Side-chain swaps in a minibinder for an actinomycete polyketide cyclase

The target, an Actinomycetes protein annotated as polyketide cyclase / dehydrase and lipid transport, or possibly one domain of it: MPTVDLVDESYLRAPVERVASVVHEQGRWAQWWPELRPVVFMDRGAAGIRWNITGALVGSMEIWLEAYVQPIGGVLLHFYLRADPTAPGSMTEPAPRSGRAATSESVRWAKANKVNLWNLKDEMEAGIRREGGSIAARNERGADRPVRGADEAGQLG

The starting binder, 84 residues long: GKEELKKQLNKTLKAGVAVAEKLEDDEEADELFKMLVKIYKKMDRLIKEGKNPEEAEKVLQAMYDYFEKGGSDAAVLERELKKV

Folding the sequences together gives this model.
């Protein structure tokens, strides 16, 4: 069991291509996770990305984008982080924690991630009123089929 | 049959989106959209599998009526969804 085992979701009222474009920007990764060095493990395009990570944590991280056609529209963004803290002086050697220390570590990363998700949601939805709401979140038919590979592609890394 | 249930599902989801778009609280709207996704996934599966069509129809009608009255409580909708 990794020290940090985080699963979270956010519903984004935006087209999946727009969300995917932002998620693929390396500058955003540095902004969202300044203590981590994400390296792409699997790029699924509009369906998301899985990274191997080093830095303050060593493990895996994933964003999975699940798009929906009208009438719902928009994107359900899934976030996964499964990782251990690294040993002092290392960016790669796992130093797993247990008990209260593991809980404290997981809570800290969950809070930071929730801030990132709300900031992304605010950005994606900022133009909703000016772009006609549900129309701005419209996805093409077929885009609402989730890619099941997120679970299979190895939340285990 | 399946086509009638698909039309009812679409109608119900459309009503739910209309409610969600009027909510002032961002967290409440987020929770309702997530609930609409759950409704879609379960009902789409039931319709494709041909399971419980009479009960699916009743649940969708109850949800539609709830949305038309301005109902937005995700917990109420989840309780209805568990009936199927």
């Amino acid at each position: 069991m990794p020290t940090v085992d985080l699963v979270d979701e956010s519903y984004l009222r935006a087209p999946v291509e727009r969300v995917a474009s932002v998620v693929h920007e390396q500058g955003r990764w540095a902004q969202w996770w300044p203590e981590l060095r994400p390296v792409v493990f699997m790029d699924r395009g509009a369906a998301g990305i899985r990274w191997n990570i080093t830095g303050a944590l060593v493990g895996s991280m994933e964003i999975w984008l699940e798009a929906y056609v009208q009438p719902i529209g928009g994107v359900l963004l899934h976030f996964y982080l499964r990782a251990d803290p690294t040993a002092p002086g290392s960016m790669t050697e796992p130093a797993p924690r247990s008990g209260r220390a593991a809980t404290s570590e997981s809570v800290r990363w969950a809070k930071a991630n929730k801030v990132n998700l709300w900031n992304l949601k605010d950005e994606m939805e900022a133009g909703i009123r000016r772009e006609g709401g549900s129309i701005a979140a419209r996805n093409e038919r077929g885009a609402d089929r989730p890619v099941r590979g997120a679970d299979e592609a190895g939340q285990l890394g | 049959g399946k086509e009638e249930l698909k039309k009812q599902l679409n109608k119900t989801l459309k009503a739910g989106v209309a409610v969600a778009e009027k909510l002032e609280d961002d967290e409440e709207a987020d929770e309702l959209f997530k609930m609409l996704v759950k409704i879609y996934k379960k009902m789409d599966r039931l319709i494709k599998e041909g399971k419980n069509p009479e009960e699916a129809e009743k649940v969708l009608q109850a949800m539609y009526d709830y949305f038309e009255k301005g109902g937005s409580d995700a917990a109420v909708l989840e309780r209805e969804l568990k009936k199927v």

The site on the target combines strand residues E9, S10, Y11, E66 and L76, loop residues R13, Y68, P71, I72 and S134, and helix residues W118, K121 and D122. The binder lays its second helix across this surface, while its first helix meets the loop at P71 and I72.

Nothing here was measured in a lab: the structures are predicted, and each effect is judged from a computed assessment of the interface. Every swap is in the binder, and each mutant is built from and compared with the incumbent, the best design so far.

1. What does E78D do in the fourth helix? Predicted affinity stays about level. Neither acid makes a lasting contact with the target, so shortening the side chain while keeping its charge probably goes unfelt. Binder V37 picks up target Y11 without evident benefit, and the starting design remains the incumbent.

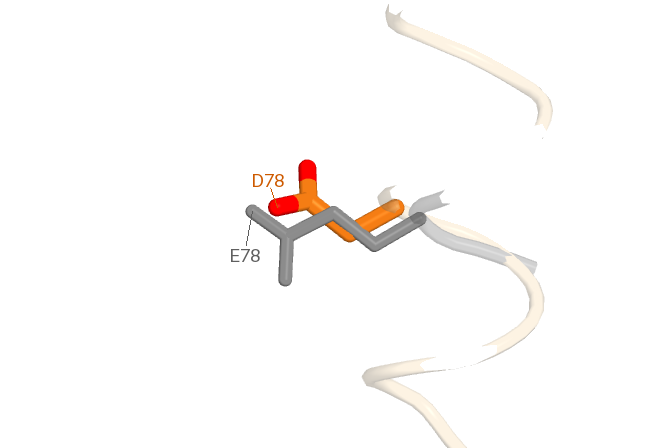
E78D, with no target residue near enough to draw; close-ups show the old side chain in gray, the new in orange and target residues in blue. Throughout, dashed lines are the polar contacts of just the one model drawn; the text follows the consensus of the predictions, so the two can differ.

2. How does N10D fare in the first helix? It is predicted to be harmless, but no gain, and is not kept. N10 rests against target P71, whereas the similarly sized, charged aspartate only grazes it. That contact seems to contribute little.

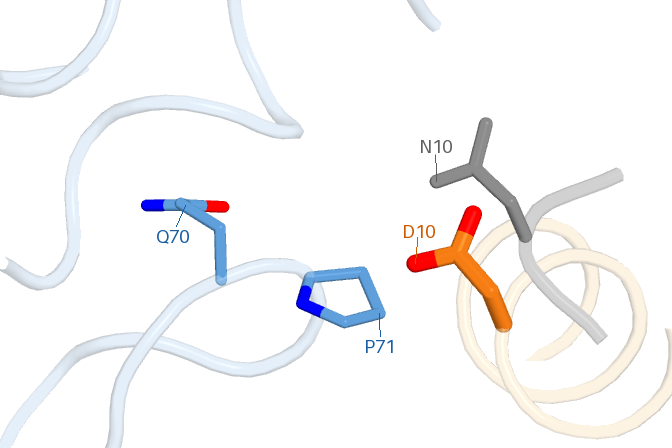
N10D beside target Q70 and P71.

3. What follows from E21A, also in the first helix? The modelled interaction is essentially unchanged, although the binder settles a little differently. Glutamate and alanine both merely brush target R13, suggesting that this design does not depend on an acid here. The incumbent stays.

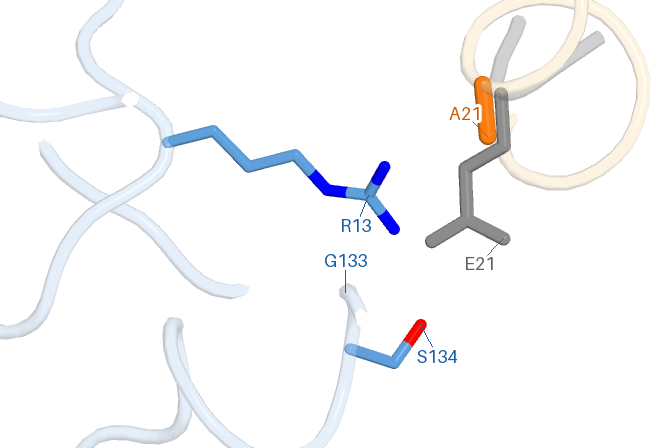
E21A near target R13, G133 and S134.

4. What about Y40H in the second helix? The mutant is predicted to bind more weakly and is set aside. Y40 lies against target Y68 and I72, but histidine retains only I72. Its smaller, more polar ring probably covers this hydrophobic patch less well.

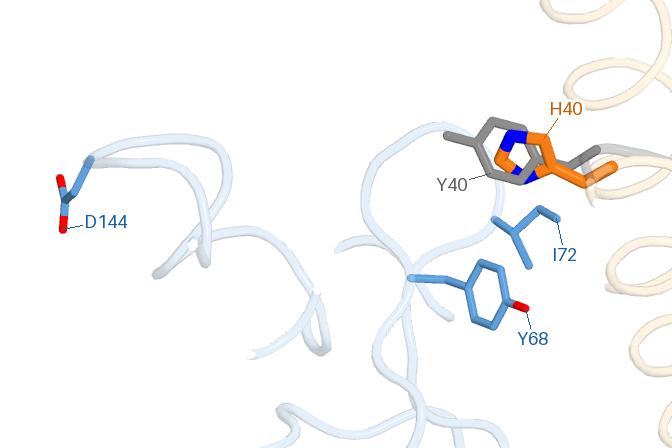
Y40H with target Y68, I72 and D144.

5. What happens with E21I/F33V, spanning the first two helices? Predicted affinity falls sharply, and the pair is dropped. The binder can no longer be placed reliably, so there are no new contacts to interpret. Before the swaps, F33 lay against target Y11 and R13, while E21 only skimmed R13. Losing the broad aromatic ring is a plausible cause, but isoleucine at 21 could also contribute.

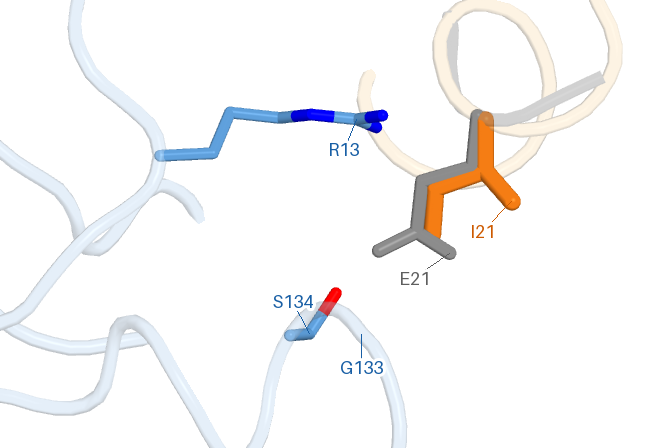
E21I, overlaid on the earlier design's pose, near target R13, G133 and S134.

6. How does E27A/D30Y play out in the second helix? The modelled interaction gets weaker, so the incumbent stands. A27 hardly reaches target W118, which E27 leaned on. Y30 still meets target W118 and K121 and adds S10 and Y11, but gives up aspartate's salt bridge to K121, and its hydrogen bond goes to the backbone of E9 instead of Y11. Binder K34 loses its own bond to that E9 backbone, and D26 leaves W118. The bulky ring may disrupt this polar network, though the two swaps cannot be separated.

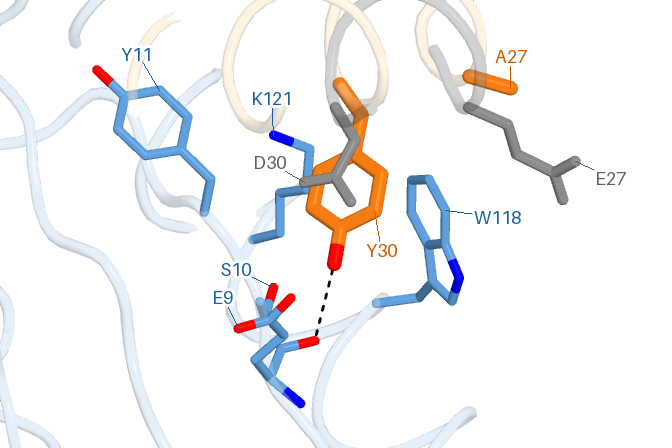
E27A/D30Y with target E9, S10, Y11, W118 and K121.

7. What comes of L13W/F33Y, in the first and second helices? The pair is predicted to be very harmful and is discarded. Binder W13 keeps target I72 but loses P71, while Y33 retains Y11 and R13 and adds a hydrogen bond to R13. The binder moves: N10 and K14 leave target P71, and D30 loses its bond to the Y11 backbone. New contacts from V37 to target Y11 and from Y40 to P71 do not compensate. The larger side chains may force the rearrangement, with each one's share unknown.

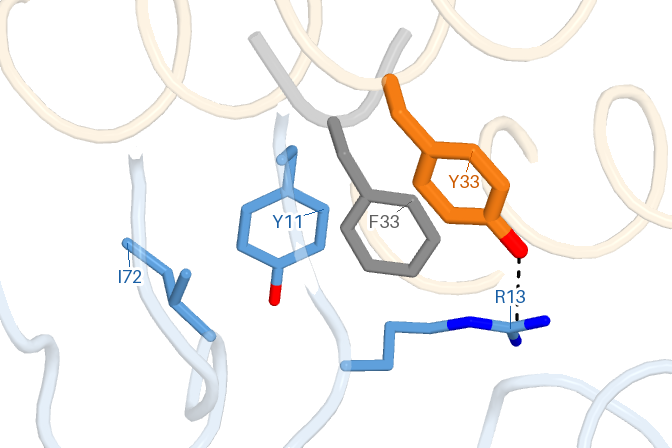
F33Y with target Y11, R13 and I72.

8. What is the effect of K34N in the second helix? Predicted affinity falls, and lysine stays. K34 runs along target E9 and S10 and hydrogen-bonds to the E9 backbone. Asparagine, probably too short for this, only grazes target Y11. The binder also repositions, with D26 and E27 coming off target W118, so the lysine may help hold the helix in register.

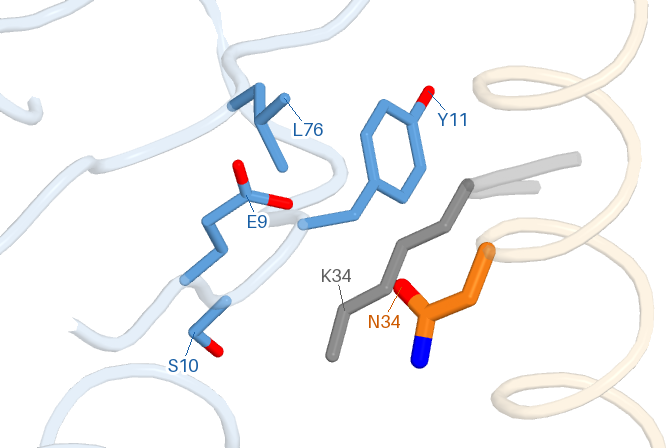
K34N with target E9, S10, Y11 and L76.

9. Where does K14A/V37I lead, with a swap in each of the first two helices? This mutant is predicted to bind more tightly and becomes the incumbent, carrying both swaps forward. A14 touches target P71 as lysine did. V37 met only target Y68, whereas I37 nestles among Y11, Y68, I72 and L76. The extra carbon plausibly fills a hydrophobic hollow, although this pair cannot assign the gain to either swap. It comes despite binder N10 leaving P71 and Y40 leaving I72.

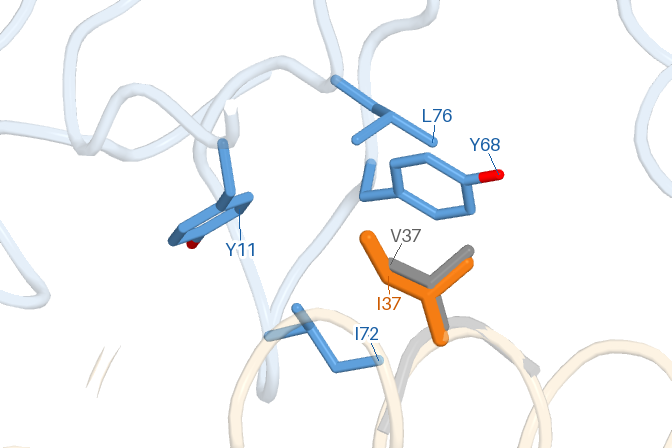
V37I among target Y11, Y68, I72 and L76.

10. What does D30Q do in the second helix? The modelled interaction gets stronger, and Q30 joins A14 and I37 in the new incumbent. Glutamine keeps the hydrogen bond to the target's Y11 backbone and the contacts with W118 and K121, and adds a hydrogen bond to S10. The salt bridge to K121 goes. A longer, neutral amide that can both donate and accept hydrogen bonds apparently suits this strand edge better than a short acid.

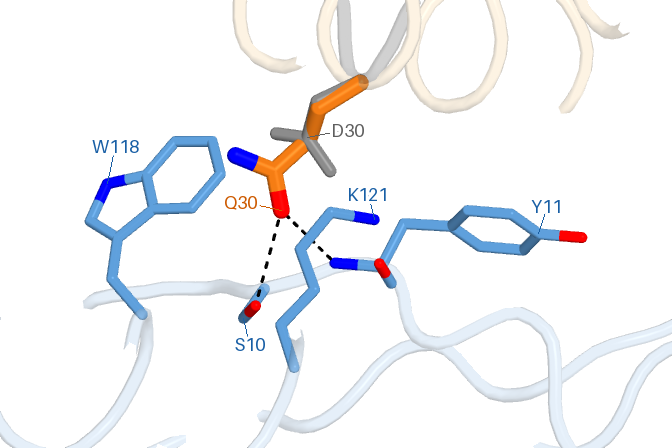
D30Q with target S10, Y11, W118 and K121.

11. How does L36V fare in the same helix? Predicted affinity hardly moves, and leucine is retained. Both side chains touch target I72, so the smaller hydrophobic residue seems sufficient.

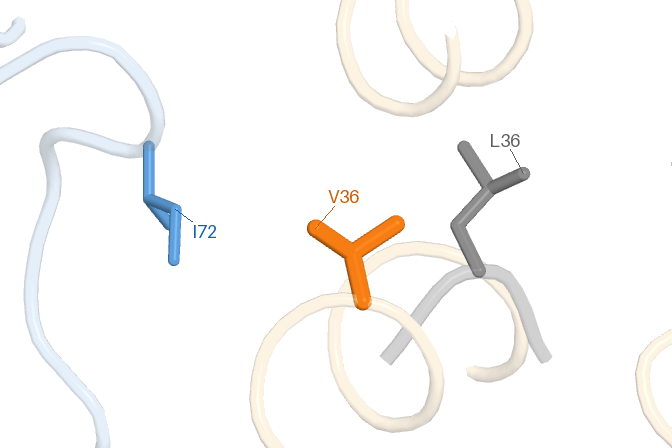
L36V beside target I72.

12. What happens with L13Y in the first helix? The swap is predicted to be harmful and is not adopted. Like tryptophan earlier, tyrosine holds target I72 but loses P71. Binder L36 also parts from target I72, I37 loses L76, and Y40 trades Y68 for P71. A large ring at 13 seems to fit the loop poorly and unsettle the neighbouring hydrophobic contacts.

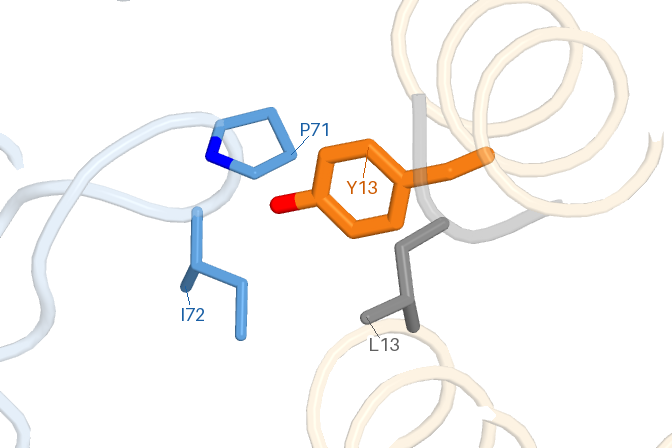
L13Y with target P71 and I72.

13. What follows from Q30H/I37P in the second helix? The mutant is predicted to bind more weakly, leaving the incumbent in place. H30 preserves glutamine's hydrogen bonds to target S10 and the Y11 backbone, along with the W118 and K121 contacts. P37 keeps target Y68 and L76 but loses Y11 and I72. Binder K34 and K41 also lose their hydrogen bonds to the E9 backbone and Y68, respectively. Proline, which tends to distort helices, is the likelier culprit, but neither swap is tested alone.

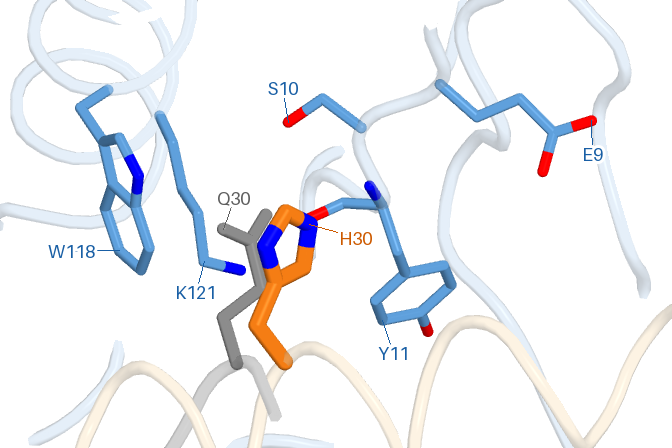
Q30H with target E9, S10, Y11, W118 and K121.

14. What about I37F by itself? The modelled interaction gets much weaker, and isoleucine stays. Phenylalanine keeps target Y68 and I72 but turns from Y11 and L76 toward E66. The binder is displaced: Q30 leaves target W118 and K121 to lie along S10 and Y11, and K34 exchanges its backbone hydrogen bond for a salt bridge with E9. The rigid ring is probably too large for the hollow that isoleucine occupies.

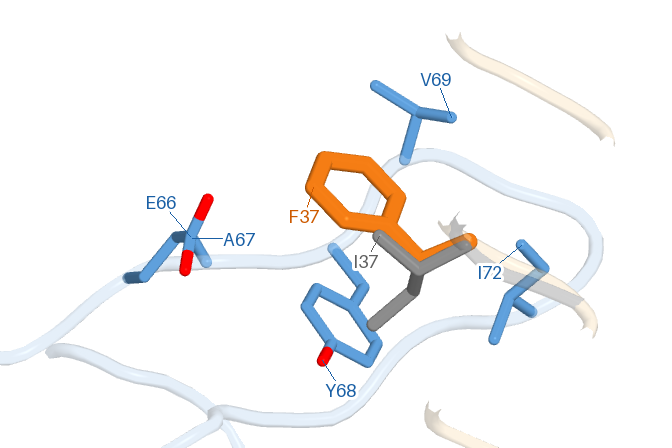
I37F, with the old binder overlaid on the new pose, near target E66, Y68 and I72.

15. How does F33Y/I37V turn out in the second helix? Predicted affinity falls, and the pair is not kept. Y33 retains target Y11 and R13, gains I72 and again hydrogen-bonds to R13. V37 holds target Y11, Y68 and I72 but falls short of L76. Poorer filling of the hollow would fit the earlier results, though the added hydroxyl at 33 may carry its own cost.

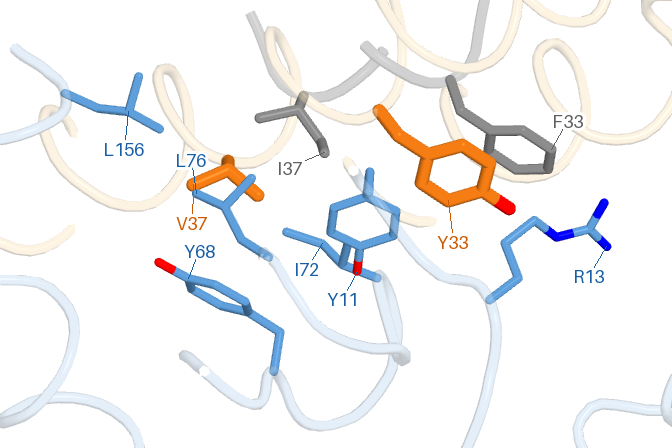
F33Y/I37V with target Y11, R13, Y68, I72 and L76.

The best design overall is K14A/D30Q/V37I, which has a confidently modelled interface and is predicted to bind much more tightly than the start: GKEELKKQLNKTLAAGVAVAEKLEDDEEAQELFKMLIKIYKKMDRLIKEGKNPEEAEKVLQAMYDYFEKGGSDAAVLERELKKV

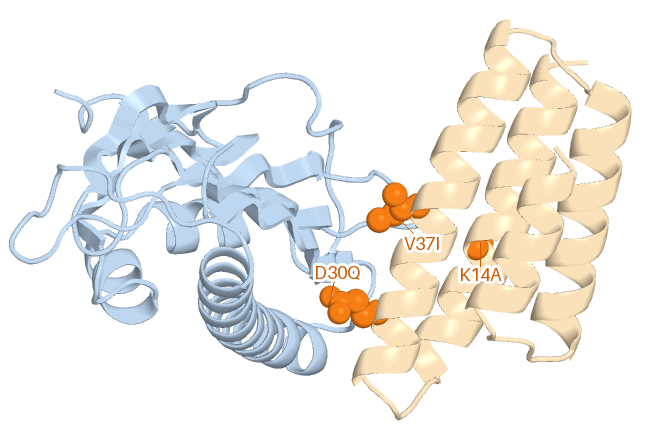
The final complex, with the target in pale blue, the binder in pale orange and the side chains that differ from the start as orange spheres.

For this target, the predictions favor a binder helix with a hydrophobic stretch next to a polar one. Position 37 suits a medium, branched side chain, with isoleucine reaching target Y11, Y68, I72 and L76. Tyrosine at 40 covers target Y68, and leucine at 13 fits P71 and I72. Phenylalanine at 33 lies on target Y11 and R13; its replacements all lose ground, though only ever alongside another swap.

On the polar side, the models favor glutamine at 30, bonding to target S10 and the Y11 backbone, and lysine at 34, reaching the E9 backbone. Binder K41 engages target E66 and Y68 but is never varied. In the final model E21 forms a salt bridge with target R13, although alanine there was neutral earlier. Positions 10, 36 and 78 tolerate the modest swaps tried.

The predictions argue against large rings at 13 or 37, histidine at 40 and a short side chain at 34, and less directly against proline at 37 and tyrosine at 30. An added hydrogen bond or salt bridge does not appear to make up for disturbing the fit of the helix.